# Editing a minibinder against an archaeal 4VR domain protein

The target was a 4-vinyl reductase (4VR) domain-containing protein from a Candidatus Bathyarchaeota archaeon.

Target sequence: MSRWLGKRLAKAFTPIILHNFRTMGSLSRAFYEKYGNEALPIISRVMGEAGVEGAKMARSRLKGEGMRAVGELFKMYEMFDLPVEIMELTDDLIHFRHAPPCPFGLEGSSKELCEAVEAREEKMISTILGEEVDVKVIKCVAAGDEYCEVLCAKRQRKTS

Starting binder sequence: MEDLKEVKKALKKVEEEYKELKDFAKKFNLPPPFSFIFEGFIAFYKVAIKEMKKYIKKLKKEEKKKEKKKKKKKK

The two are predicted to dock like this:
């Protein structure tokens, strides 16, 4: 697909993409606000399944291996006006930021809800890698921070 | 109960969003970067609907338990 045509298609589809991200966030937030912390494991599971299924389709088409393939996937989000700023990228680690506004609409909610919703990215990354990861939410607009910042690293194997 | 009615209403709305999304994705036969994102959305709605249906069953069981307790306490 030509670069010019690809940009046209991305612009045409961006509103429906943002609508569905916002719908996912709005449903999760409403459920959390009604049922409290008991909702969080359910939100994480549902968000995680979304991450797994999207990643399965993407995996065979990404260039590179390990976290570099994750970085390539994140660069694709720029065409939907959802740029991801990669702060650090190694074979074992990706550190990144999302600028406001939150595509899920989580401003003013809570860090706990943000962490539950982050299961989507956690499972997307682990599915691309084929191994477990540890995700740390450093900042989130849901907790009142200016932007979202996440550190994701491969889970270290225990040695005998 | 109000909780049961509210969850059923929300479920119907989520099912409508799911159907609209599936119809849209089928109509346009989206290429890879779009297909990745839409597949994630579709998966979210499928699992969300499943979990909401489970919650509706739980609320119905709780409503029946409350009705039985009310009957036992009446004289």
């Amino acid at each position: 697909m030509s670069r010019w045509l690809g940009k046209r298609l991305a612009k045409a589809f961006t509103p429906i993409i943002l609508h569905n991200f916002r719908t996912m966030g709005s449903l999760s937030r409403a459920f959390y606000e009604k049922y409290g912390n008991e909702a969080l494991p359910i939100i994480s599971r549902v968000m995680g399944e979304a991450g797994v299924e999207g990643a399965k389709m993407a995996r065979s088409r990404l260039k590179g291996e390990g976290m570099r393939a994750v970085g390539e996937l994140f660069k694709m989000y720029e065409m939907f006006d959802l740029p991801v700023e990669i702060m650090e990228l190694t074979d074992d680690l990706i550190h990144f930021r999302h600028a406001p506004p939150c595509p899920f609409g989580l401003e003013g909610s809570s860090k706990e809800l943000c962490e539950a919703v982050e299961a989507r990215e956690e499972k997307m990354i682990s599915t691309i890698l084929g191994e477990e990861v540890d995700v740390k939410v450093i900042k989130c607009v849901a907790a009142g921070d200016e932007y979202c910042e996440v550190l994701c690293a491969k889970r270290q194997r225990k040695t005998s | 109960m109000e909780d049961l009615k509210e969850v059923k209403k929300a479920l119907k709305k989520v099912e409508e969003e799911y159907k609209e999304l599936k119809d849209f994705a089928k109509k346009f036969n989206l290429p890879p970067p779009f297909s990745f994102i839409f597949e994630g959305f579709i998966a979210f709605y499928k699992v969300a609907i499943k979990e909401m249906k489970k919650y509706i069953k739980k609320l119905k069981k709780e409503e029946k338990k409350k009705e039985k307790k009310k009957k036992k306490k009446k004289k």

Every structure and every effect on binding described here was predicted by computer, and none was measured.

## 1. F36->L

In the starting design, the first incumbent, F36 of the binder's second helix lay against target M57, A58 and R61. The F36->L change seemed to hurt predicted binding, and the mutant was dropped. Of those three partners, leucine kept only A58. It is still hydrophobic, but probably lacked the reach and broad face needed to cover this patch.

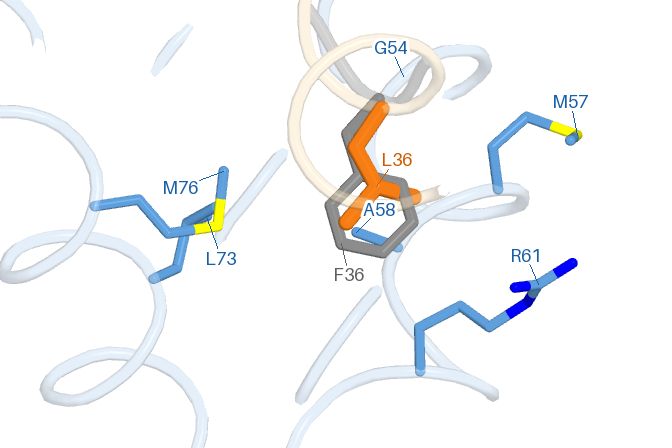
F36->L beside target M57, A58 and R61, with the old side chain gray, the new one orange and target residues blue. In every panel, a dashed line is a polar contact in that particular model; the discussion ignores those that don't recur across predictions.

## 2. P33->D

Binder P33, near the beginning of the second helix, rested on target M79 and F80. With P33->D installed, the design was predicted to be a superior binder and became the incumbent.

Aspartate only grazed target R61 and M76, but its neighbors resettled. Binder P31 reached target F13, binder F34 picked up target M79, and binder F36 exchanged target R61 for L73. Aspartate generally suits the first turn of a helix, and here it brought a negative charge near an arginine. Either feature, or the repacking, may have contributed.

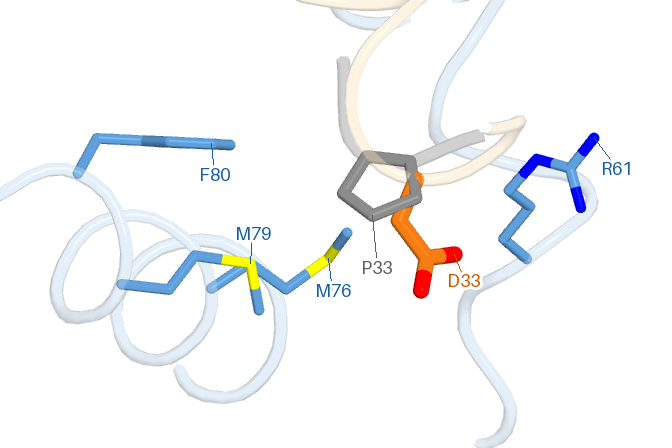
P33->D with target R61, M76, M79 and F80.

## 3. V47->A

Midway along the second helix, binder V47 touched target V46 and E49. The V47->A edit sent predicted binding up, and it was carried forward. Alanine retained both partners, so the contacts did not explain the gain. One possibility is that alanine, which favors a helix more than valine does, steadied this segment.

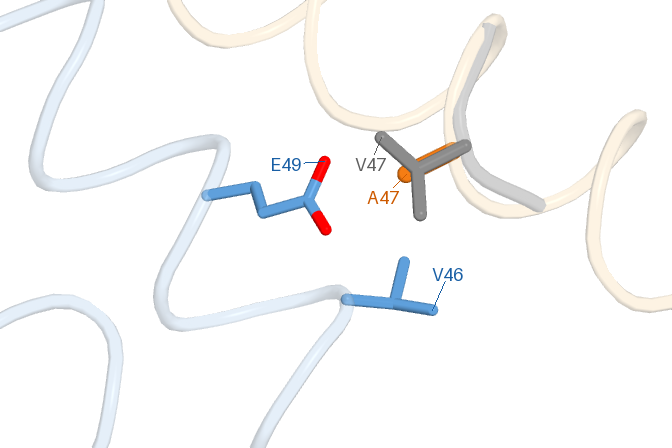
V47->A facing target V46 and E49.

## 4. V14->I

Binder V14, in the first helix, leaned on target L27. The computed call for V14->I was that binding was essentially flat, and the incumbent stayed. Isoleucine met the same leucine and found no further partner, so its extra carbon apparently had little to add.

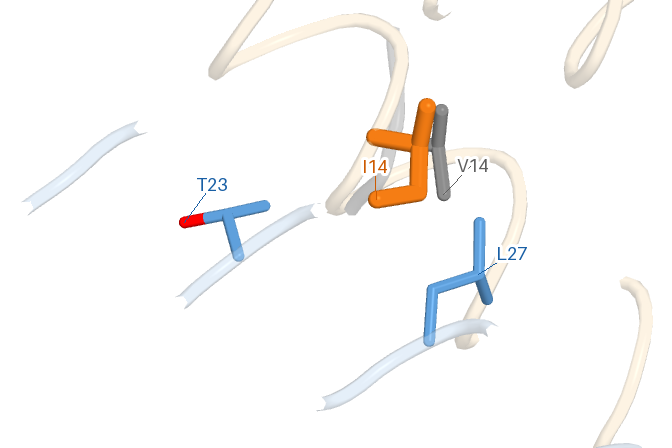
V14->I near target T23 and L27.

## 5. A47->P + E51->L

Binder A47 sat against target V46 and E49. One turn along, binder E51 touched target I42 and formed a salt bridge with R45. The predicted effect of A47->P + E51->L was strongly unfavorable for binding, and the pair was discarded.

The binder shifted on the target. Proline now met target A50, while leucine lay among target S28, F31 and V46. A few contacts appeared elsewhere, but binder E6, V14 and E17 lost their links to target K34, L27 and H19, respectively. Proline lacks the backbone NH that a mid-helix hydrogen bond requires, and leucine cannot form a salt bridge. Either could have unsettled the pose.

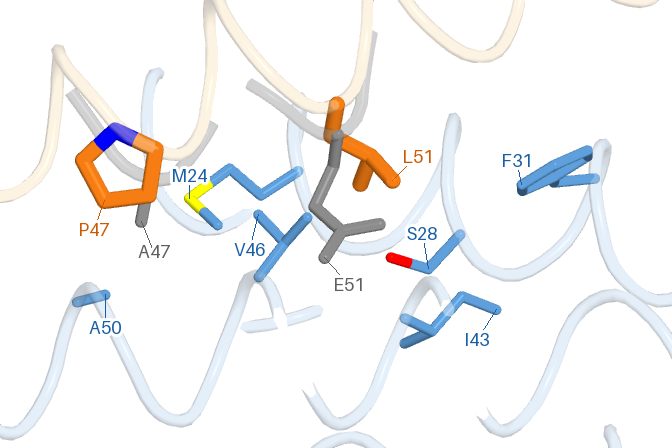
A47->P + E51->L near target S28, F31, V46 and A50, with the old binder laid onto the new pose.

## 6. E17->L + F38->M

Binder E17, in the first helix, hydrogen-bonded to target H19 and touched T23. Binder F38, in the second, covered target I16 and I17. Against the incumbent, the modelled binding outcome for E17->L + F38->M was a large loss, and neither edit was kept.

Leucine merely brushed target T23, methionine found no lasting partner, and binder F44 came away from target L27. A polar link and an aromatic contact had gone together, so their shares of the loss could not be separated.

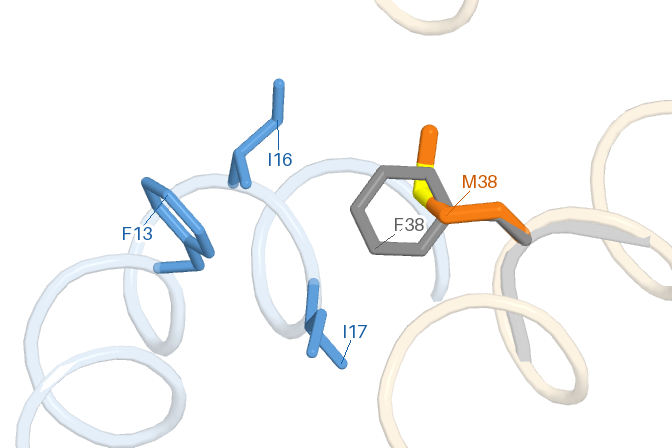
F38->M with target F13, I16 and I17.

## 7. E17->K + F38->L

The same binder positions were edited again: E17, partner of target H19 and T23, and F38, partner of target I16 and I17. The E17->K + F38->L change seemed to weaken predicted binding, and the incumbent stood.

Lysine preserved a hydrogen bond to target H19, though not the contact with T23. Leucine, like methionine, made no stable contact, and binder F44 again lost target L27. The surviving hydrogen bond may be why this loss was milder. Both mutants suggested that an aliphatic chain substitutes poorly for the ring at binder position 38, though neither tested that edit alone.

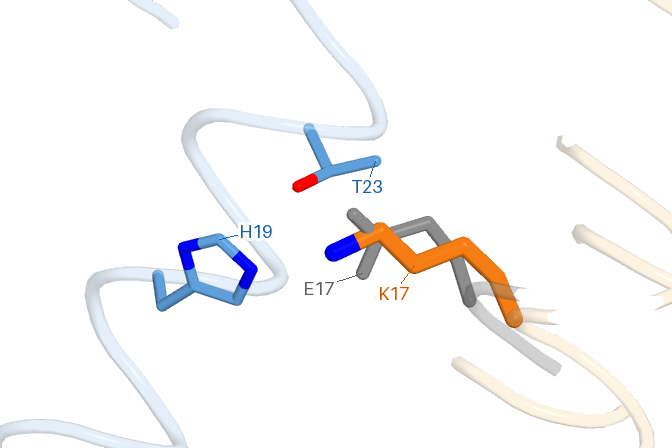
E17->K beside target H19 and T23.

## 8. G40->A + F41->V

In the second helix, binder G40 only skimmed target A50 and G54, while binder F41 contacted target I17, N20, F21 and M24. With G40->A + F41->V installed, the design was predicted to be a roughly equivalent binder, and it was not adopted.

Alanine settled against target A50, and valine kept every former partner except target I17. Binder F36 gained target F80 and binder Y45 lay closer against target N20, while binder E17 lost target T23. The added methyl may have offset the missing ring, or both edits may simply have been tolerated.

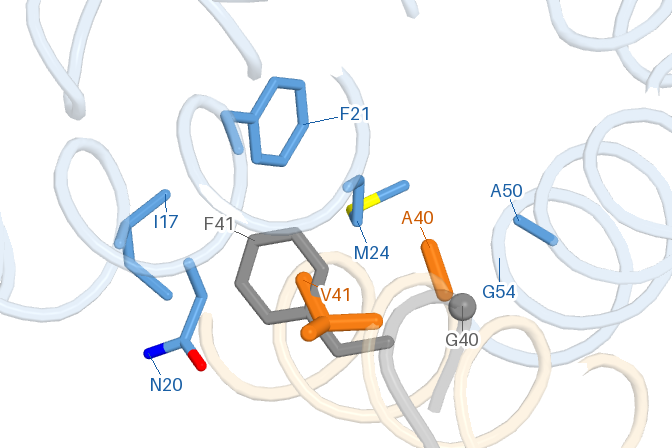
G40->A + F41->V among target I17, N20, F21, M24, A50 and G54.

## 9. E17->I + E62->K

Binder E17 engaged target H19 and T23, whereas binder E62, far along the second helix, had no regular partner on the target. Predicted binding went down with E17->I + E62->K, so the mutant was set aside.

Isoleucine lost the hydrogen bond and scarcely reached target T23, and the new lysine remained out of contact. The missing bond was the likelier cause, although the charge reversal could have acted indirectly.

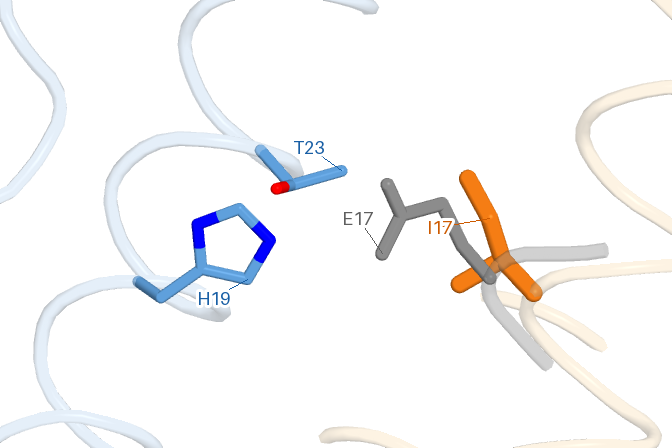
E17->I next to target H19 and T23.

## 10. E6->F + L30->V

Binder E6, early in the first helix, formed a salt bridge with target K34. Binder L30, in the loop between the helices, lay on target F13. For E6->F + L30->V, the computed call was that binding was up, and this mutant became the incumbent.

Phenylalanine nestled among target A30, F31, K34 and Y35, while valine kept only a glancing contact with F13. Binder V7 and A10 both gained target F31, and binder F38 reached target F13. Trading an exposed salt bridge for a ring among aromatic neighbors plausibly buried more nonpolar surface, but a contribution from the loop edit could not be excluded.

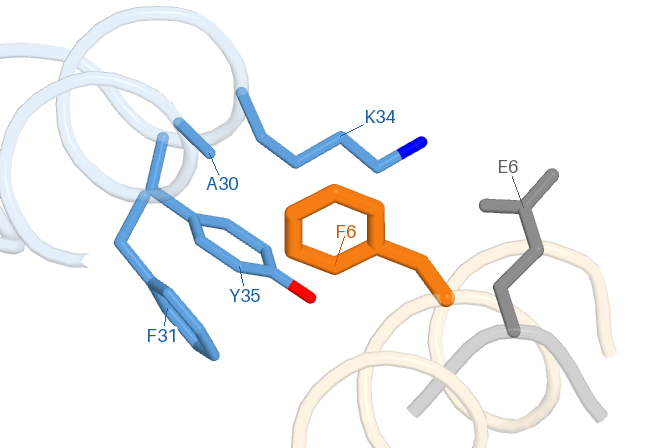
E6->F with target A30, F31, K34 and Y35.

## 11. F24->Y

Late in the first helix, binder F24 pressed against target F13 and I16. The predicted effect of F24->Y was about neutral for binding, and phenylalanine was retained. Tyrosine held the same partners, and binder F28 regained a contact with target F13. The ring appeared to do the work, with the hydroxyl adding no hydrogen bond to the target.

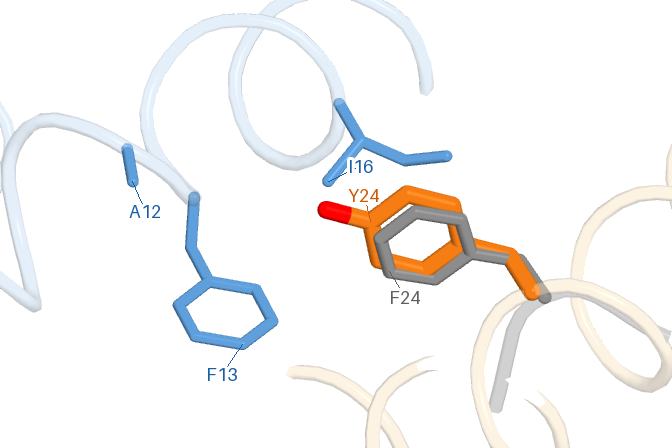
F24->Y near target A12, F13 and I16.

## 12. A47->V + Y55->L

Binder A47 touched target V46 and E49, and binder Y55, further along the second helix, rested on target Y35. Relative to the incumbent, the modelled binding outcome for A47->V + Y55->L was a wash, and neither edit was taken up.

Valine kept both partners, while leucine only brushed target F31 and Y35. Restoring valine thus did not visibly undo the gain of mutant 3. Alanine's advantage may have depended on the surrounding sequence, or been masked by the second edit.

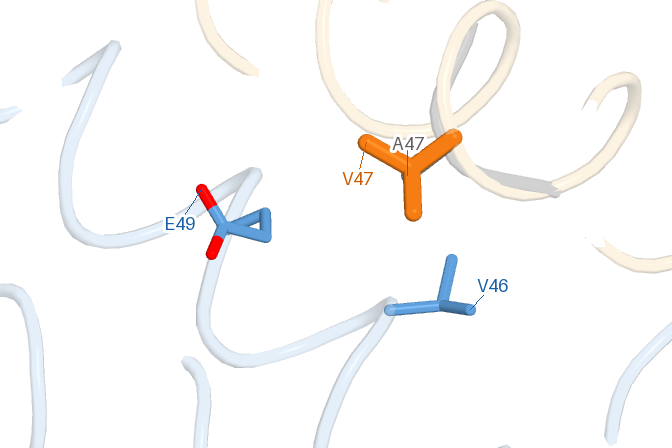
A47->V opposite target V46 and E49.

## 13. D3->G + Y55->L

Near the binder's N-terminus, D3 formed a salt bridge with target K34 and touched target Y35, which binder Y55 also contacted. The D3->G + Y55->L change seemed to do almost nothing to predicted binding, and the incumbent remained.

Glycine gave up the salt bridge and hardly met either partner, while leucine stayed against target Y35. This peripheral charge pair was probably worth little, and binder position 55 again appeared to tolerate leucine.

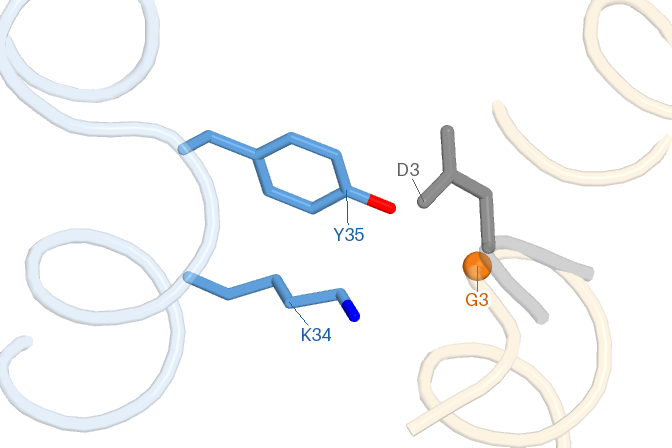
D3->G beside target K34 and Y35.

## 14. F36->W + A48->F

Binder F36 now occupied a patch formed by target M57, A58, L73, M76 and Y77. Binder A48, in the same helix, lightly touched target L27 and V46. With F36->W + A48->F installed, the design was expected to bind about as well as the incumbent, which kept its place.

Tryptophan held the whole patch, as a large aromatic might, and phenylalanine made firmer contact with target L27 and V46. Binder D3 and V7 made new links to target Y35, and binder E51 reached target V46. However, binder V7 and A10 left target F31, and binder F34 left target M79. The added bulk seemed to redistribute contacts without improving the fit.

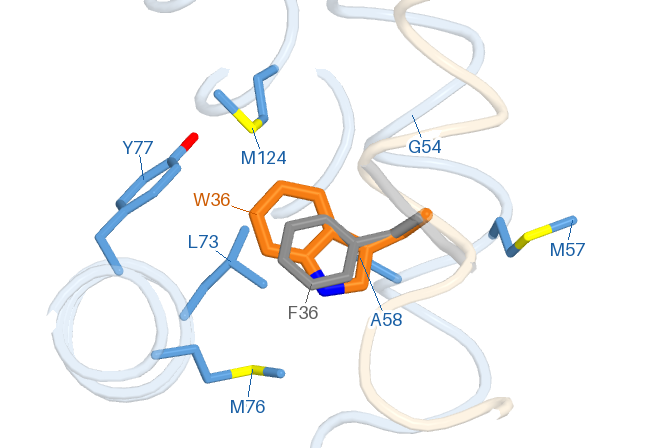
F36->W amid target M57, A58, L73, M76 and Y77.

## 15. F24->Y + F28->N

Binder F24 lay against target F13 and I16, while binder F28, in the loop, had no persistent contact in the incumbent. Predicted binding stayed roughly put with F24->Y + F28->N, and the pair was not kept.

Tyrosine again preserved both contacts, and asparagine touched target F13. Because F24->Y alone had been neutral, the loop's ring appeared dispensable.

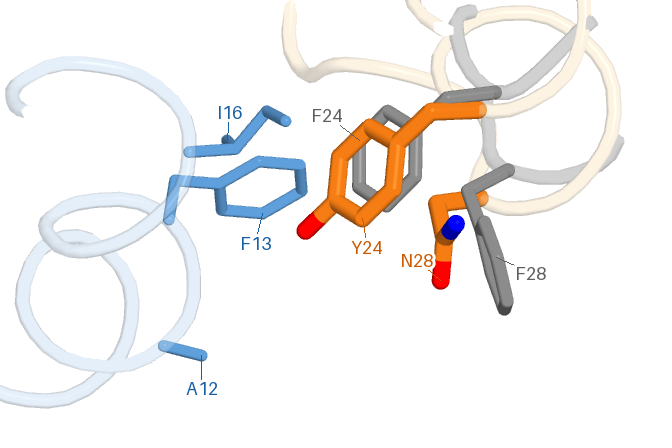
F24->Y + F28->N with target A12, F13 and I16.

## 16. Y18->L

Binder Y18, in the first helix, made no sustained contact with the target. The computed call for Y18->L was that binding was nearly flat, and the incumbent was unchanged. Leucine also stayed clear of the target, consistent with a position outside the interface.

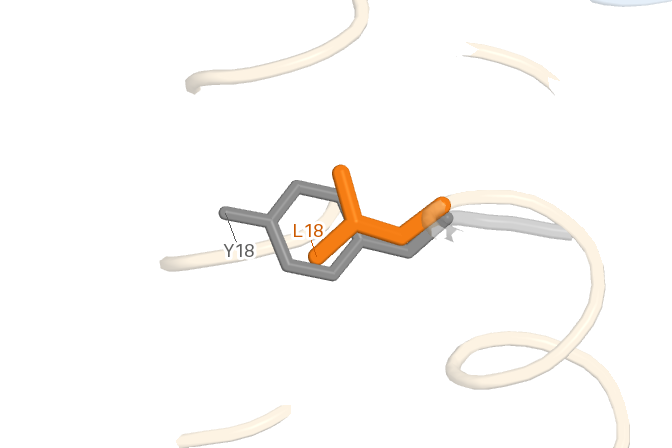
Y18->L, with no target residue close enough to be drawn.

## The final design

The best design overall was mutant 10, which carried E6->F + L30->V + P33->D + V47->A. It was predicted to bind far better than the starting design, with a confidently modelled interface in which binder D33 formed a salt bridge with target R61.

Final binder sequence: MEDLKFVKKALKKVEEEYKELKDFAKKFNVPPDFSFIFEGFIAFYKAAIKEMKKYIKKLKKEEKKKEKKKKKKKK

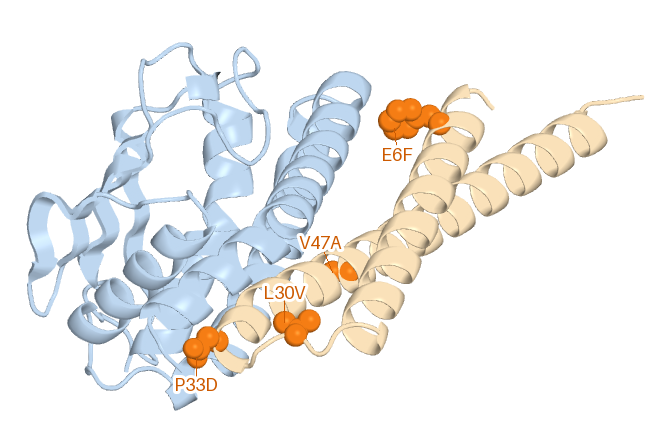
The final complex, with the target pale blue, the binder pale orange and the side chains that differ from the start as orange spheres.

## What the target wanted from a binder

The predictions favored a broad hydrophobic face rich in aromatic rings. Binder position 36 needed a large ring against target M57, A58, L73, M76 and Y77. In paired edits, phenylalanine was also favored at binder position 38, over target F13, I16 and I17, and at position 6, beside target F31 and Y35. Binder position 24 accepted phenylalanine or tyrosine, and position 41 tolerated valine when accompanied by G40->A. Binder F34, I37 and F44 made extensive contacts, but were never edited.

Among polar residues, the predictions favored binder D33 near target R61 and binder E17 at target H19, although the latter was only ever changed alongside another edit. At binder position 47 they leaned toward alanine, with the advantage over valine depending on context.

The changes to avoid were leucine at binder position 36, pairs that replaced both E17 and F38, and probably any loss of the hydrogen bond at position 17. Proline at binder position 47 combined with removal of the E51 salt bridge was especially costly in the model. Extra bulk at binder positions 14 and 48, and edits at the peripheral positions 3, 18, 28 and 55, brought no predicted benefit in the mutants tried.